Mutations in a minibinder against ribose 5-phosphate isomerase B

The surface of ribose 5-phosphate isomerase B covered by this binder consisted of one face of a helix, the neighbouring strands and the loops around them. It mixed exposed leucine, alanine, valine and tyrosine side chains with polar and charged groups. The binder, a 71-residue protein of three helices, lay against it with its first and third helices.

Target sequence: MRVIIGSDHGGFALKTDLIGFIRELGHEVVDYGTHSIDPVDYPDIALLVASAVAADPERTLGIMVDGAGIGSAMTANKVPGVRAAPCYDPFTARNSREHNDANVLTLGGRVTGVGLAREIVKAWLSTPFGGQRHARRVEKMLQIERRFLAGPT

Starting binder sequence: SKEEVQKEYKELASMGIQLLRAEDKRDPRDKIRALRKLKKKVKKYKPDPGFAKSHVKVIDHFIREAERRLR

A model of the two together, with the target as the first chain:
Amino acid sequence: MRVIIGSDHGGFALKTDLIGFIRELGHEVVDYGTHSIDPVDYPDIALLVASAVAADPERTLGIMVDGAGIGSAMTANKVPGVRAAPCYDPFTARNSREHNDANVLTLGGRVTGVGLAREIVKAWLSTPFGGQRHARRVEKMLQIERRFLAGPT
Amino acid sequence: SKEEVQKEYKELASMGIQLLRAEDKRDPRDKIRALRKLKKKVKKYKPDPGFAKSHVKVIDHFIREAERRLR
Repeated sequence: MRVIIGSDHGGFALKTDLIGFIRELGHEVVDYGTHSIDPVDYPDIALLVASAVAADPERTLGIMVDGAGIGSAMTANKVPGVRAAPCYDPFTARNSREHNDANVLTLGGRVTGVGLAREIVKAWLSTPFGGQRHARRVEKMLQIERRFLAGPT
Repeated sequence: SKEEVQKEYKELASMGIQLLRAEDKRDPRDKIRALRKLKKKVKKYKPDPGFAKSHVKVIDHFIREAERRLR
């Protein structure tokens, strides 16, 4: 799987460490910004990451790092076809993949230290979707999205 | 309006697809051409000029990276 990774300026340092780690795990990773510590609005970068995932959902996973991991997940989830999950430990990382087919992981650079973030990313990238009864629930989530894309009354 | 929202989604999706396709190009010259074309499109994106500026910075980073490979 190809990994598209992004951050705002607050997540820049953690993103930089994770890029090296993800390559060590054997994944291709492409850094969609930000590329410096200069301030940037996290929704702009989260949109770039989420759009790349939505454009190639079979081969592409996304990771976005902001301050808390919450706003980026909210932003990414506005993009049709994206299932973004903020994860704060390996259990939530595995669950987001196995049960919910998450295709974007979000992390908080002010919340999660490098060691734990690496454990979360490793668990997240190594956990396949469980399918079966989980697929039915993910389909319900997709149907909700489709109804709102058709337009509210 | 619903029509305006759908048009904006289509523009955003198109820009995301084009960035991904540009990054998939192996030849730095092809990559730079695709990125410059995308940059022109992003600069004209009126609904969110702030996003357009952020996107341009990312595009310029990839152009500079590809230009370094030509040396």

All structures and outcomes here were computed, so gains and losses reflect predictions rather than measured affinities. Each trial applied one or more mutations to the reference, meaning the best design up to that point, and was judged against it.

Trial 1 introduced Ile17Tyr/Leu20Gly/Asp24Trp into the binder's first helix, and predicted affinity fell. Tyr17 kept the isoleucine's contact with target Ala55 and also reached target Asp56. Leu20 had rested against target Arg2, whereas glycine offered only a backbone hydrogen bond to target Tyr32. Trp24 exchanged the aspartate's salt bridge with target Arg2 for packing against that arginine and target Val30. Poorer pairing with the arginine may have contributed, as may glycine's tendency to destabilize a helix, but the mutations were not separated. The starting design remained the reference.

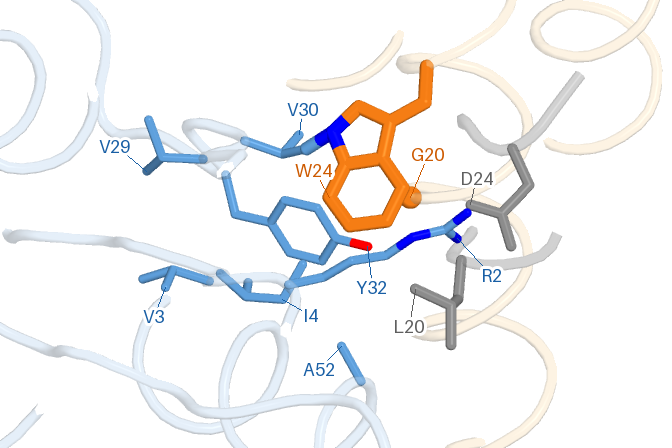
Leu20Gly/Asp24Trp near target Arg2, Val30 and Tyr32, with old side chains in gray, new ones in orange and target residues in blue. The close-ups each come from a single predicted structure, whose polar contacts are dashed; the description keeps to bonds found in a majority of the models.

Trial 2, His61Gln in the third helix, was predicted to be strongly deleterious. Both the histidine and the glutamine lay against target His35, so the contacts alone did not explain the loss. One possibility is that a flat, rigid ring fits against the target's imidazole better than a flexible amide does. The binder kept His61.

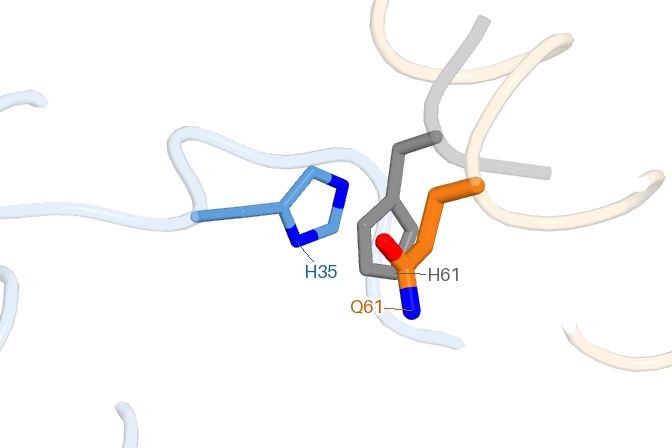
His61Gln beside target His35.

Trial 3 combined Lys2Arg/Gly16Gln/Ser54Thr and gave a predicted gain. In the first helix, Gly16 had scarcely reached target Ser51, while glutamine supplied a side chain that settled against it. In the third, Thr54 preserved the serine's hydrogen bond and packing with target Asp44 and added a methyl group. Binder position 2 only brushed the target's C-terminal tail with either residue. Elsewhere, binder Val58 picked up target His35, and binder Ile17 lost its contact with target Ala55. Filling the space over the target helix at position 16 is a plausible explanation, though it was not isolated. All three mutations entered the reference.

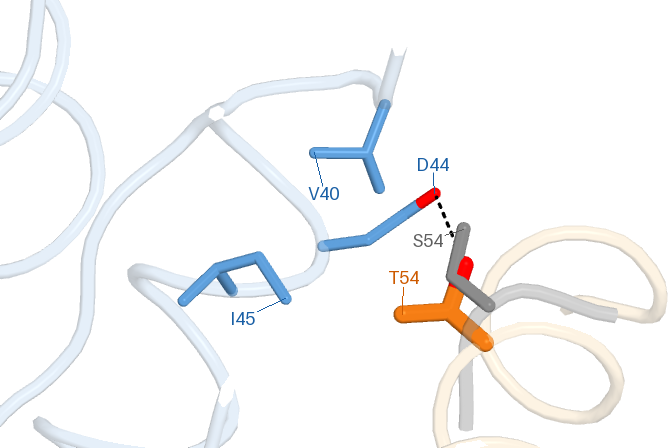
Ser54Thr with target Val40, Asp44 and Ile45.

In trial 4, Gln6Leu/Gln16Trp/His61Gln produced a large predicted loss. Leu6 grazed target Leu149, where the glutamine had had no lasting partner. Trp16 spread over target Tyr32, Leu48 and Ser51 and hydrogen bonded to the serine. Gln61 still met target His35, but binder Val58 no longer did. Because His61Gln had been so costly alone, it could account for this result, which left the value of the tryptophan unknown. None of the mutations was kept.

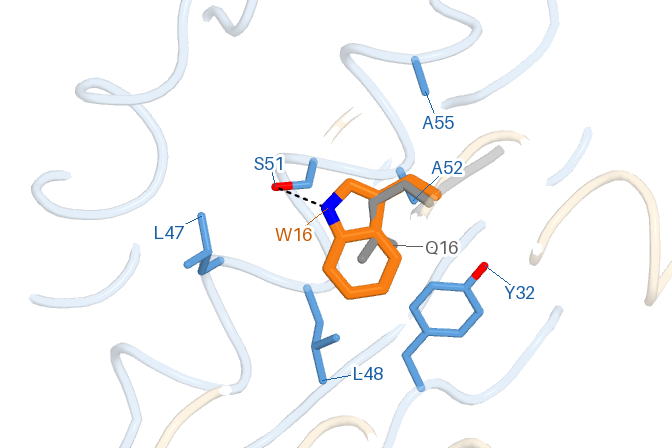
Gln16Trp among target Tyr32, Leu48, Ser51 and Ala52.

Trial 5 made Leu19Met/Asp24Trp/Thr54Asp, and predicted affinity fell steeply. In the reference, Leu19 had covered target Tyr32, Asp24 had paired with target Arg2, and Thr54 had hydrogen bonded to target Asp44. The mutant could not be placed reliably on the target, so its contacts were unknown. An aspartate at position 54 would put a negative charge beside target Asp44 in place of a hydrogen bond donor, making repulsion a reasonable suspect, although the other mutations may have shared in the loss. The reference was unchanged.

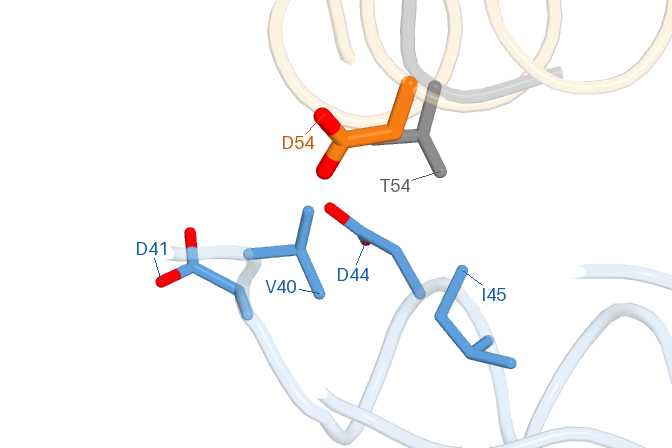
Thr54Asp near target Asp41, Asp44 and Ile45.

Trial 6, Phe62Tyr in the third helix, was predicted to be deleterious. The phenylalanine had sat against target Val30 and Tyr32. Tyrosine gave up that packing and hydrogen bonded to the backbone of target Asp31. The first helix gained contacts with target Arg2, Ser51 and Ala55, while binder Val58 lost target His35. The added hydroxyl apparently drew the ring off a hydrophobic patch, and the new interactions did not seem to repay that cost. Phe62 stayed.

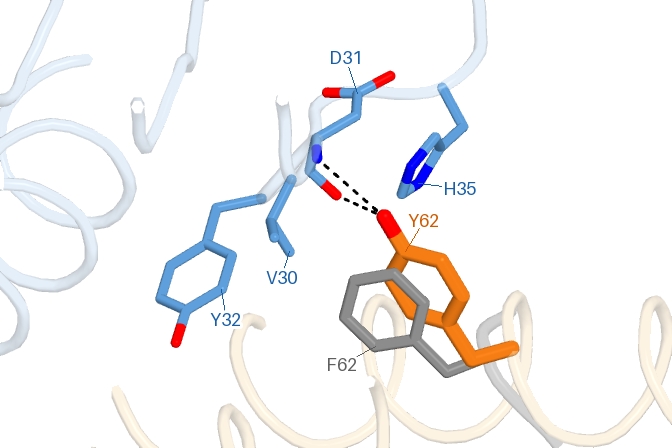
Phe62Tyr with target Val30, Asp31, Tyr32 and His35.

With Ala13Ile in trial 7, predicted affinity rose. The alanine, in the first helix, had made only glancing contact with target Ala55, whereas isoleucine packed against both Ala54 and Ala55 at the end of the target helix. Other contacts appeared too: binder Ile17 with target Ala55, binder Leu20 with target Arg2, and binder Phe62 with target Asp31. Alanines project very little from a helix, so a larger hydrophobic partner was probably needed to reach and bury them. This single mutation was carried forward.

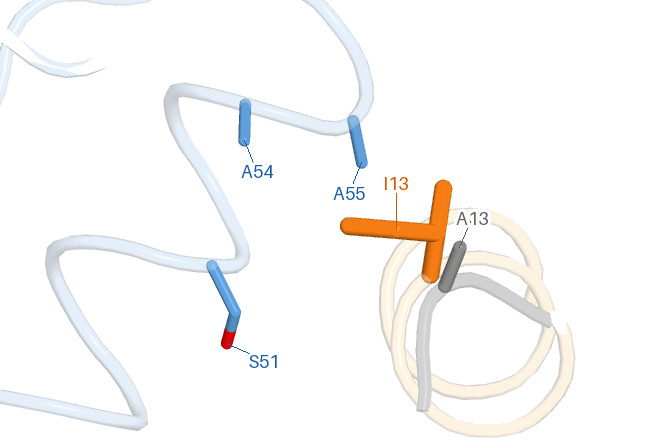
Ala13Ile opposite target Ser51, Ala54 and Ala55.

Trial 8 tested Gln16Tyr/Leu20Lys/Gly50Leu and returned a large predicted loss. Gln16 had lain against target Ser51 and Ala52, while tyrosine contacted target Tyr32, Ala52 and Ala55. Lys20 still ran alongside target Arg2, but brought a positive charge close to it. Position 50, in the third helix, hardly engaged target Asp44 before or after. Binder Ile13 took over from Leu12 against target Ser51, and binder Ile17 and Phe62 lost their contacts with target Ala55 and Asp31, respectively. Repulsion at position 20 and crowding at position 16 were both credible causes. The set was discarded.

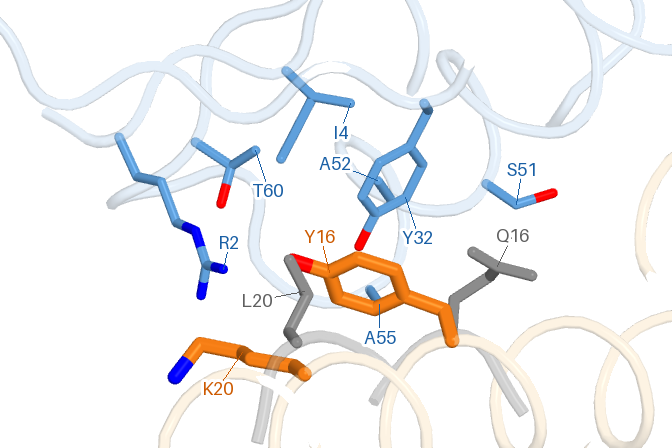
Gln16Tyr/Leu20Lys with target Arg2, Tyr32, Ser51, Ala52 and Ala55.

Trial 9, Pro49Lys, was predicted to be neutral. This position, at the start of the third helix, had no persistent contact with the target as either residue, which probably explains why neither the added charge nor the freer backbone mattered. The reference kept its proline.

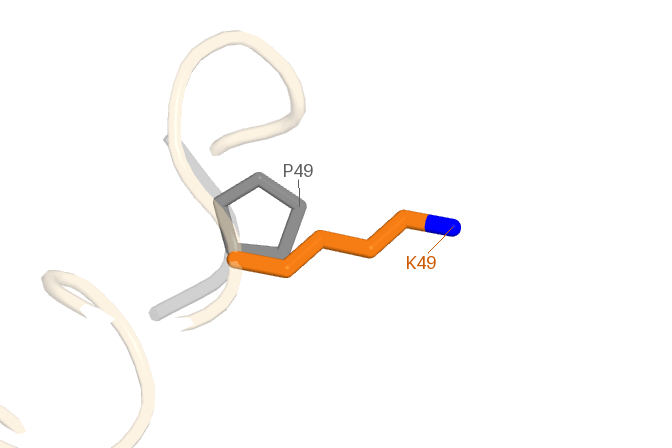
Pro49Lys, with no target residue near enough to be drawn.

In trial 10, Glu8Asp left predicted affinity about where it had been. The mutation shortened a first-helix side chain while preserving its charge, and neither version engaged the target steadily. A hydrogen bond appeared between binder Thr54 and target Asp44 without an evident benefit. Glu8 was retained.

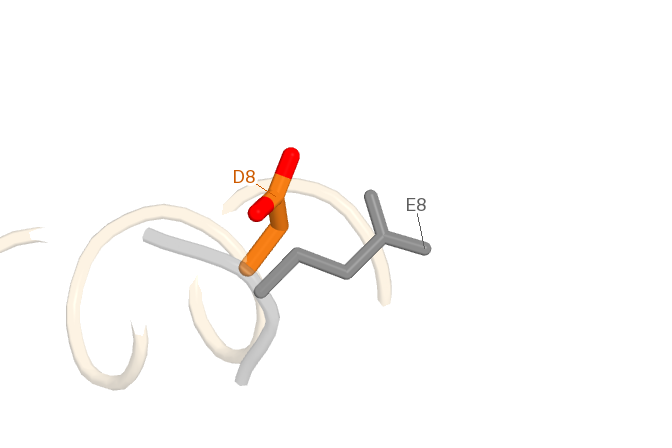
Glu8Asp, with no target residue within drawing distance.

Trial 11 introduced Leu12Phe/Leu20Ala/Glu23Asp along the first helix and was predicted to be strongly deleterious. Phe12 touched target Leu47 and Ser51, as the leucine had. Ala20 lost the packing against target Arg2 and only skimmed target Tyr32. Asp23 kept the contact with target Val30 and formed a salt bridge with target Arg2, but also came near the negative charge of target Glu28, a proximity that binder Asp24 shed. Glycine, lysine and alanine at position 20 had now each accompanied a loss. That suggested a need for an uncharged, sizeable hydrophobic residue there, although none had been tested alone. The reference stood.

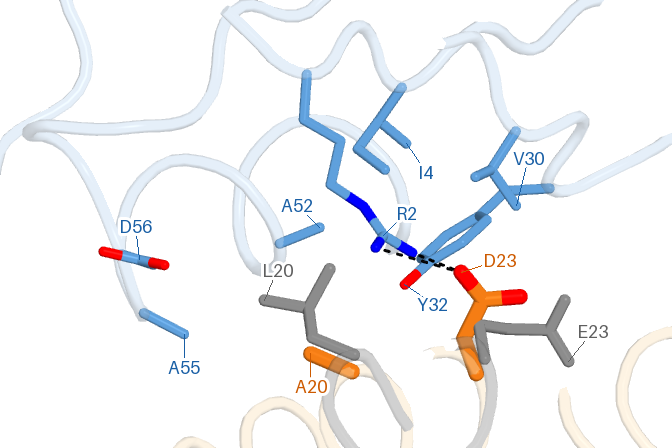
Leu20Ala/Glu23Asp near target Arg2, Ile4, Val30 and Tyr32.

Trial 12 brought in Lys25Ile/His55Phe/Val58Leu, which was predicted to be beneficial. Position 25, in a binder loop, had no stable target partner in either form. In the third helix, Phe55 replaced histidine against target Leu48, giving that leucine a less polar neighbour. Leu58 retained the valine's contacts with target Tyr32 and Leu48 but not His35. In the first helix, Gln16 gained hydrogen bonds to target Ser51 and the backbone of target Leu48, and Glu23 hydrogen bonded to target Tyr32. Binder Phe62 lost its contact with target Asp31. Better burial of target Leu48 may have seated both helices more favorably, though no one mutation could be credited. This design became the reference.

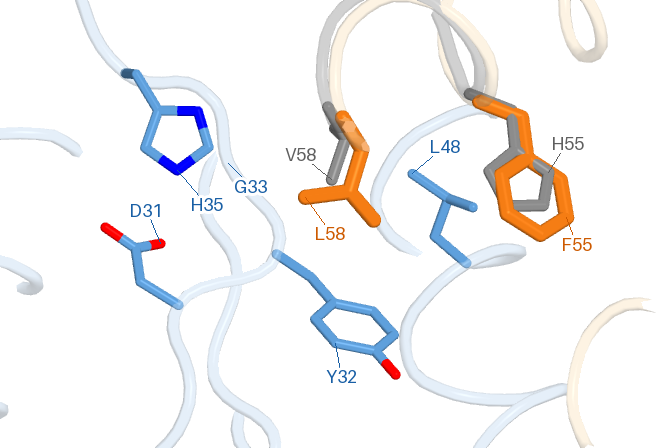
His55Phe/Val58Leu with target Tyr32, His35 and Leu48.

Trial 13 reversed a charge with Asp24Lys, and predicted affinity was essentially unchanged. The aspartate had formed a salt bridge with target Arg2 while lying near target Glu28. Lysine held no steady contact, and binder Leu20 gained one with target Asp56. The lost attraction and the relieved repulsion may have offset each other, or binder Glu23, which also paired with the arginine in the reference, may have made Asp24 dispensable. The mutation was not adopted.

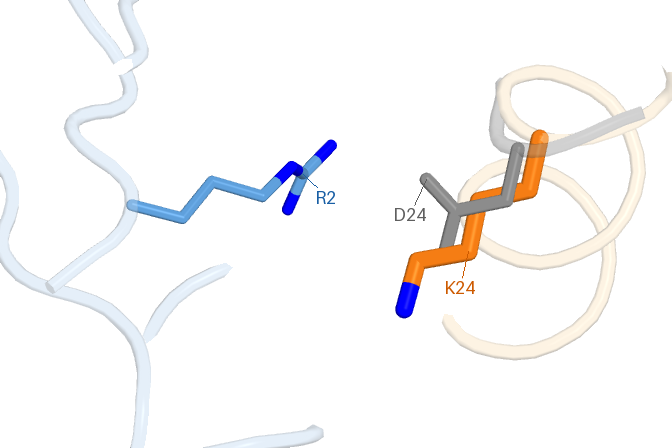
Asp24Lys beside target Arg2.

Trial 14, Arg2Tyr/Gln6Ala/Ile17Thr, gave neither a predicted gain nor a loss. Binder Arg2 had leaned on target Ala150, while tyrosine made only faint contacts along target Phe148 to Gly151. Ala6 gave up the glutamine's marginal contact with target Leu149, and Thr17 grazed target Ala55 much as isoleucine did in this reference. These first-helix positions appeared peripheral, and the reference was kept.

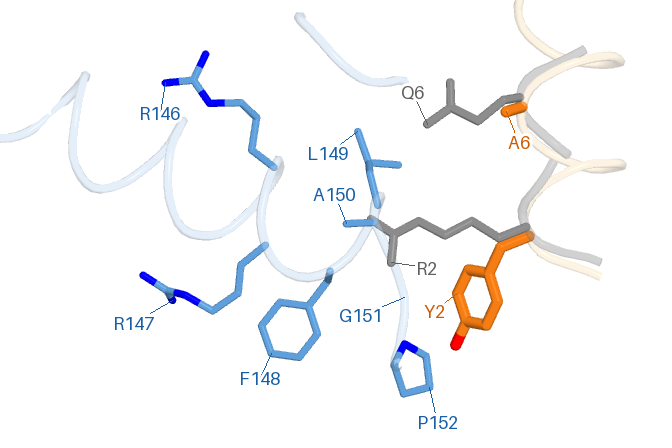
Arg2Tyr/Gln6Ala alongside target Phe148, Leu149, Ala150 and Gly151.

In trial 15, Arg2Lys/Asp24Glu/Phe55Met was predicted to be neutral. Lys2 kept the contact with target Ala150 and added target Thr153. Glu24 preserved the salt bridge with target Arg2 without the close approach to target Glu28, and Met55 took the phenylalanine's place against target Leu48. Meanwhile, binder Leu12 lost its packing with target Leu47 and Ser51, and binder Ile13 lost target Ala54. Each mutation conserved charge or hydrophobic character, and small gains and losses may have cancelled. None was carried forward.

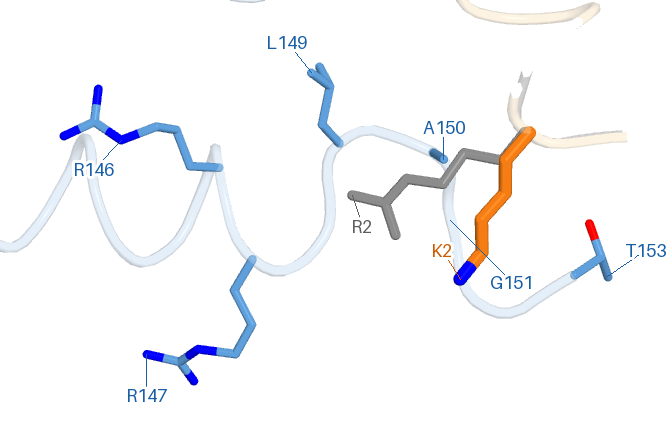
Arg2Lys near target Leu149, Ala150 and Thr153.

Trial 16 made Tyr9Phe/Gln18Lys/Arg33Lys, and predicted affinity held steady. Tyr9 had rested on target Pro80 and hydrogen bonded to its backbone. Phenylalanine lost that bond but packed against both Val79 and Pro80 of the target, suggesting that the ring mattered more than its hydroxyl. Position 18 in the first helix and position 33 in the second had no consistent target contact before or after. The reference was left as it was.

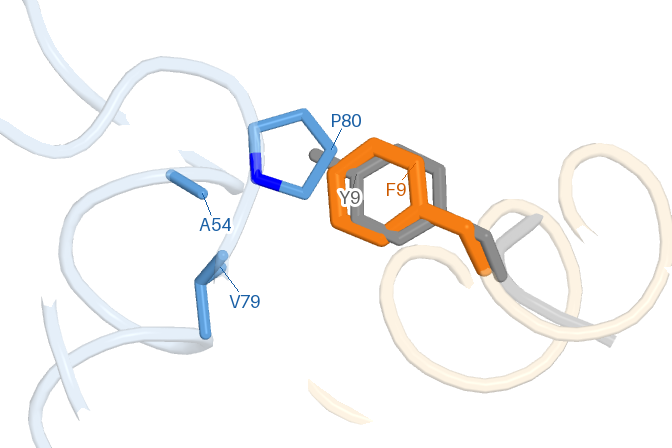
Tyr9Phe with target Ala54, Val79 and Pro80.

The best design overall was the one from trial 12, which carried Lys2Arg/Ala13Ile/Gly16Gln/Lys25Ile/Ser54Thr/His55Phe/Val58Leu. It showed a large predicted gain over the start, and its interface was modelled with confidence.

Final binder sequence: SREEVQKEYKELISMQIQLLRAEDIRDPRDKIRALRKLKKKVKKYKPDPGFAKTFVKLIDHFIREAERRLR

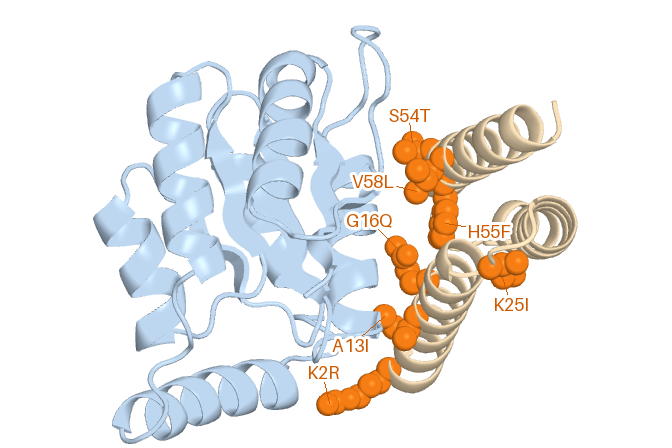
The whole final complex, with the target in pale blue, the binder in pale orange and the side chains that differ from the start as orange spheres.

Taken together, the predictions favored hydrophobic cover over target Val30, Tyr32, Leu47 and Leu48, supplied by binder Leu12, Leu19, Phe51, Phe55, Leu58 and Phe62. The clearest preferences came from single mutations: isoleucine over alanine at position 13 against the target's alanines, histidine over glutamine at 61 against target His35, and phenylalanine over tyrosine at 62. Combined mutations gave less direct support to a hydrogen-bonding glutamine at 16 facing target Ser51, leucine at 20 against target Arg2, a small hydroxyl-bearing residue at 54 beside target Asp44, and nonpolar side chains at 55 and 58. In the final model, binder Glu23 paired with target Arg2 and Tyr32, and an aromatic ring at position 9 covered target Pro80.

The predictions disfavored trading ring packing for a polar contact at position 62. With less certainty, they also argued against a very small or positively charged residue at 20 and an acidic one at 54, while bulky aromatics at 16 appeared only in combinations with large predicted losses. Binder positions 2, 6, 8, 17, 18, 24, 33 and 49 all accepted changes in neutral trials, and so appeared to leave the most freedom.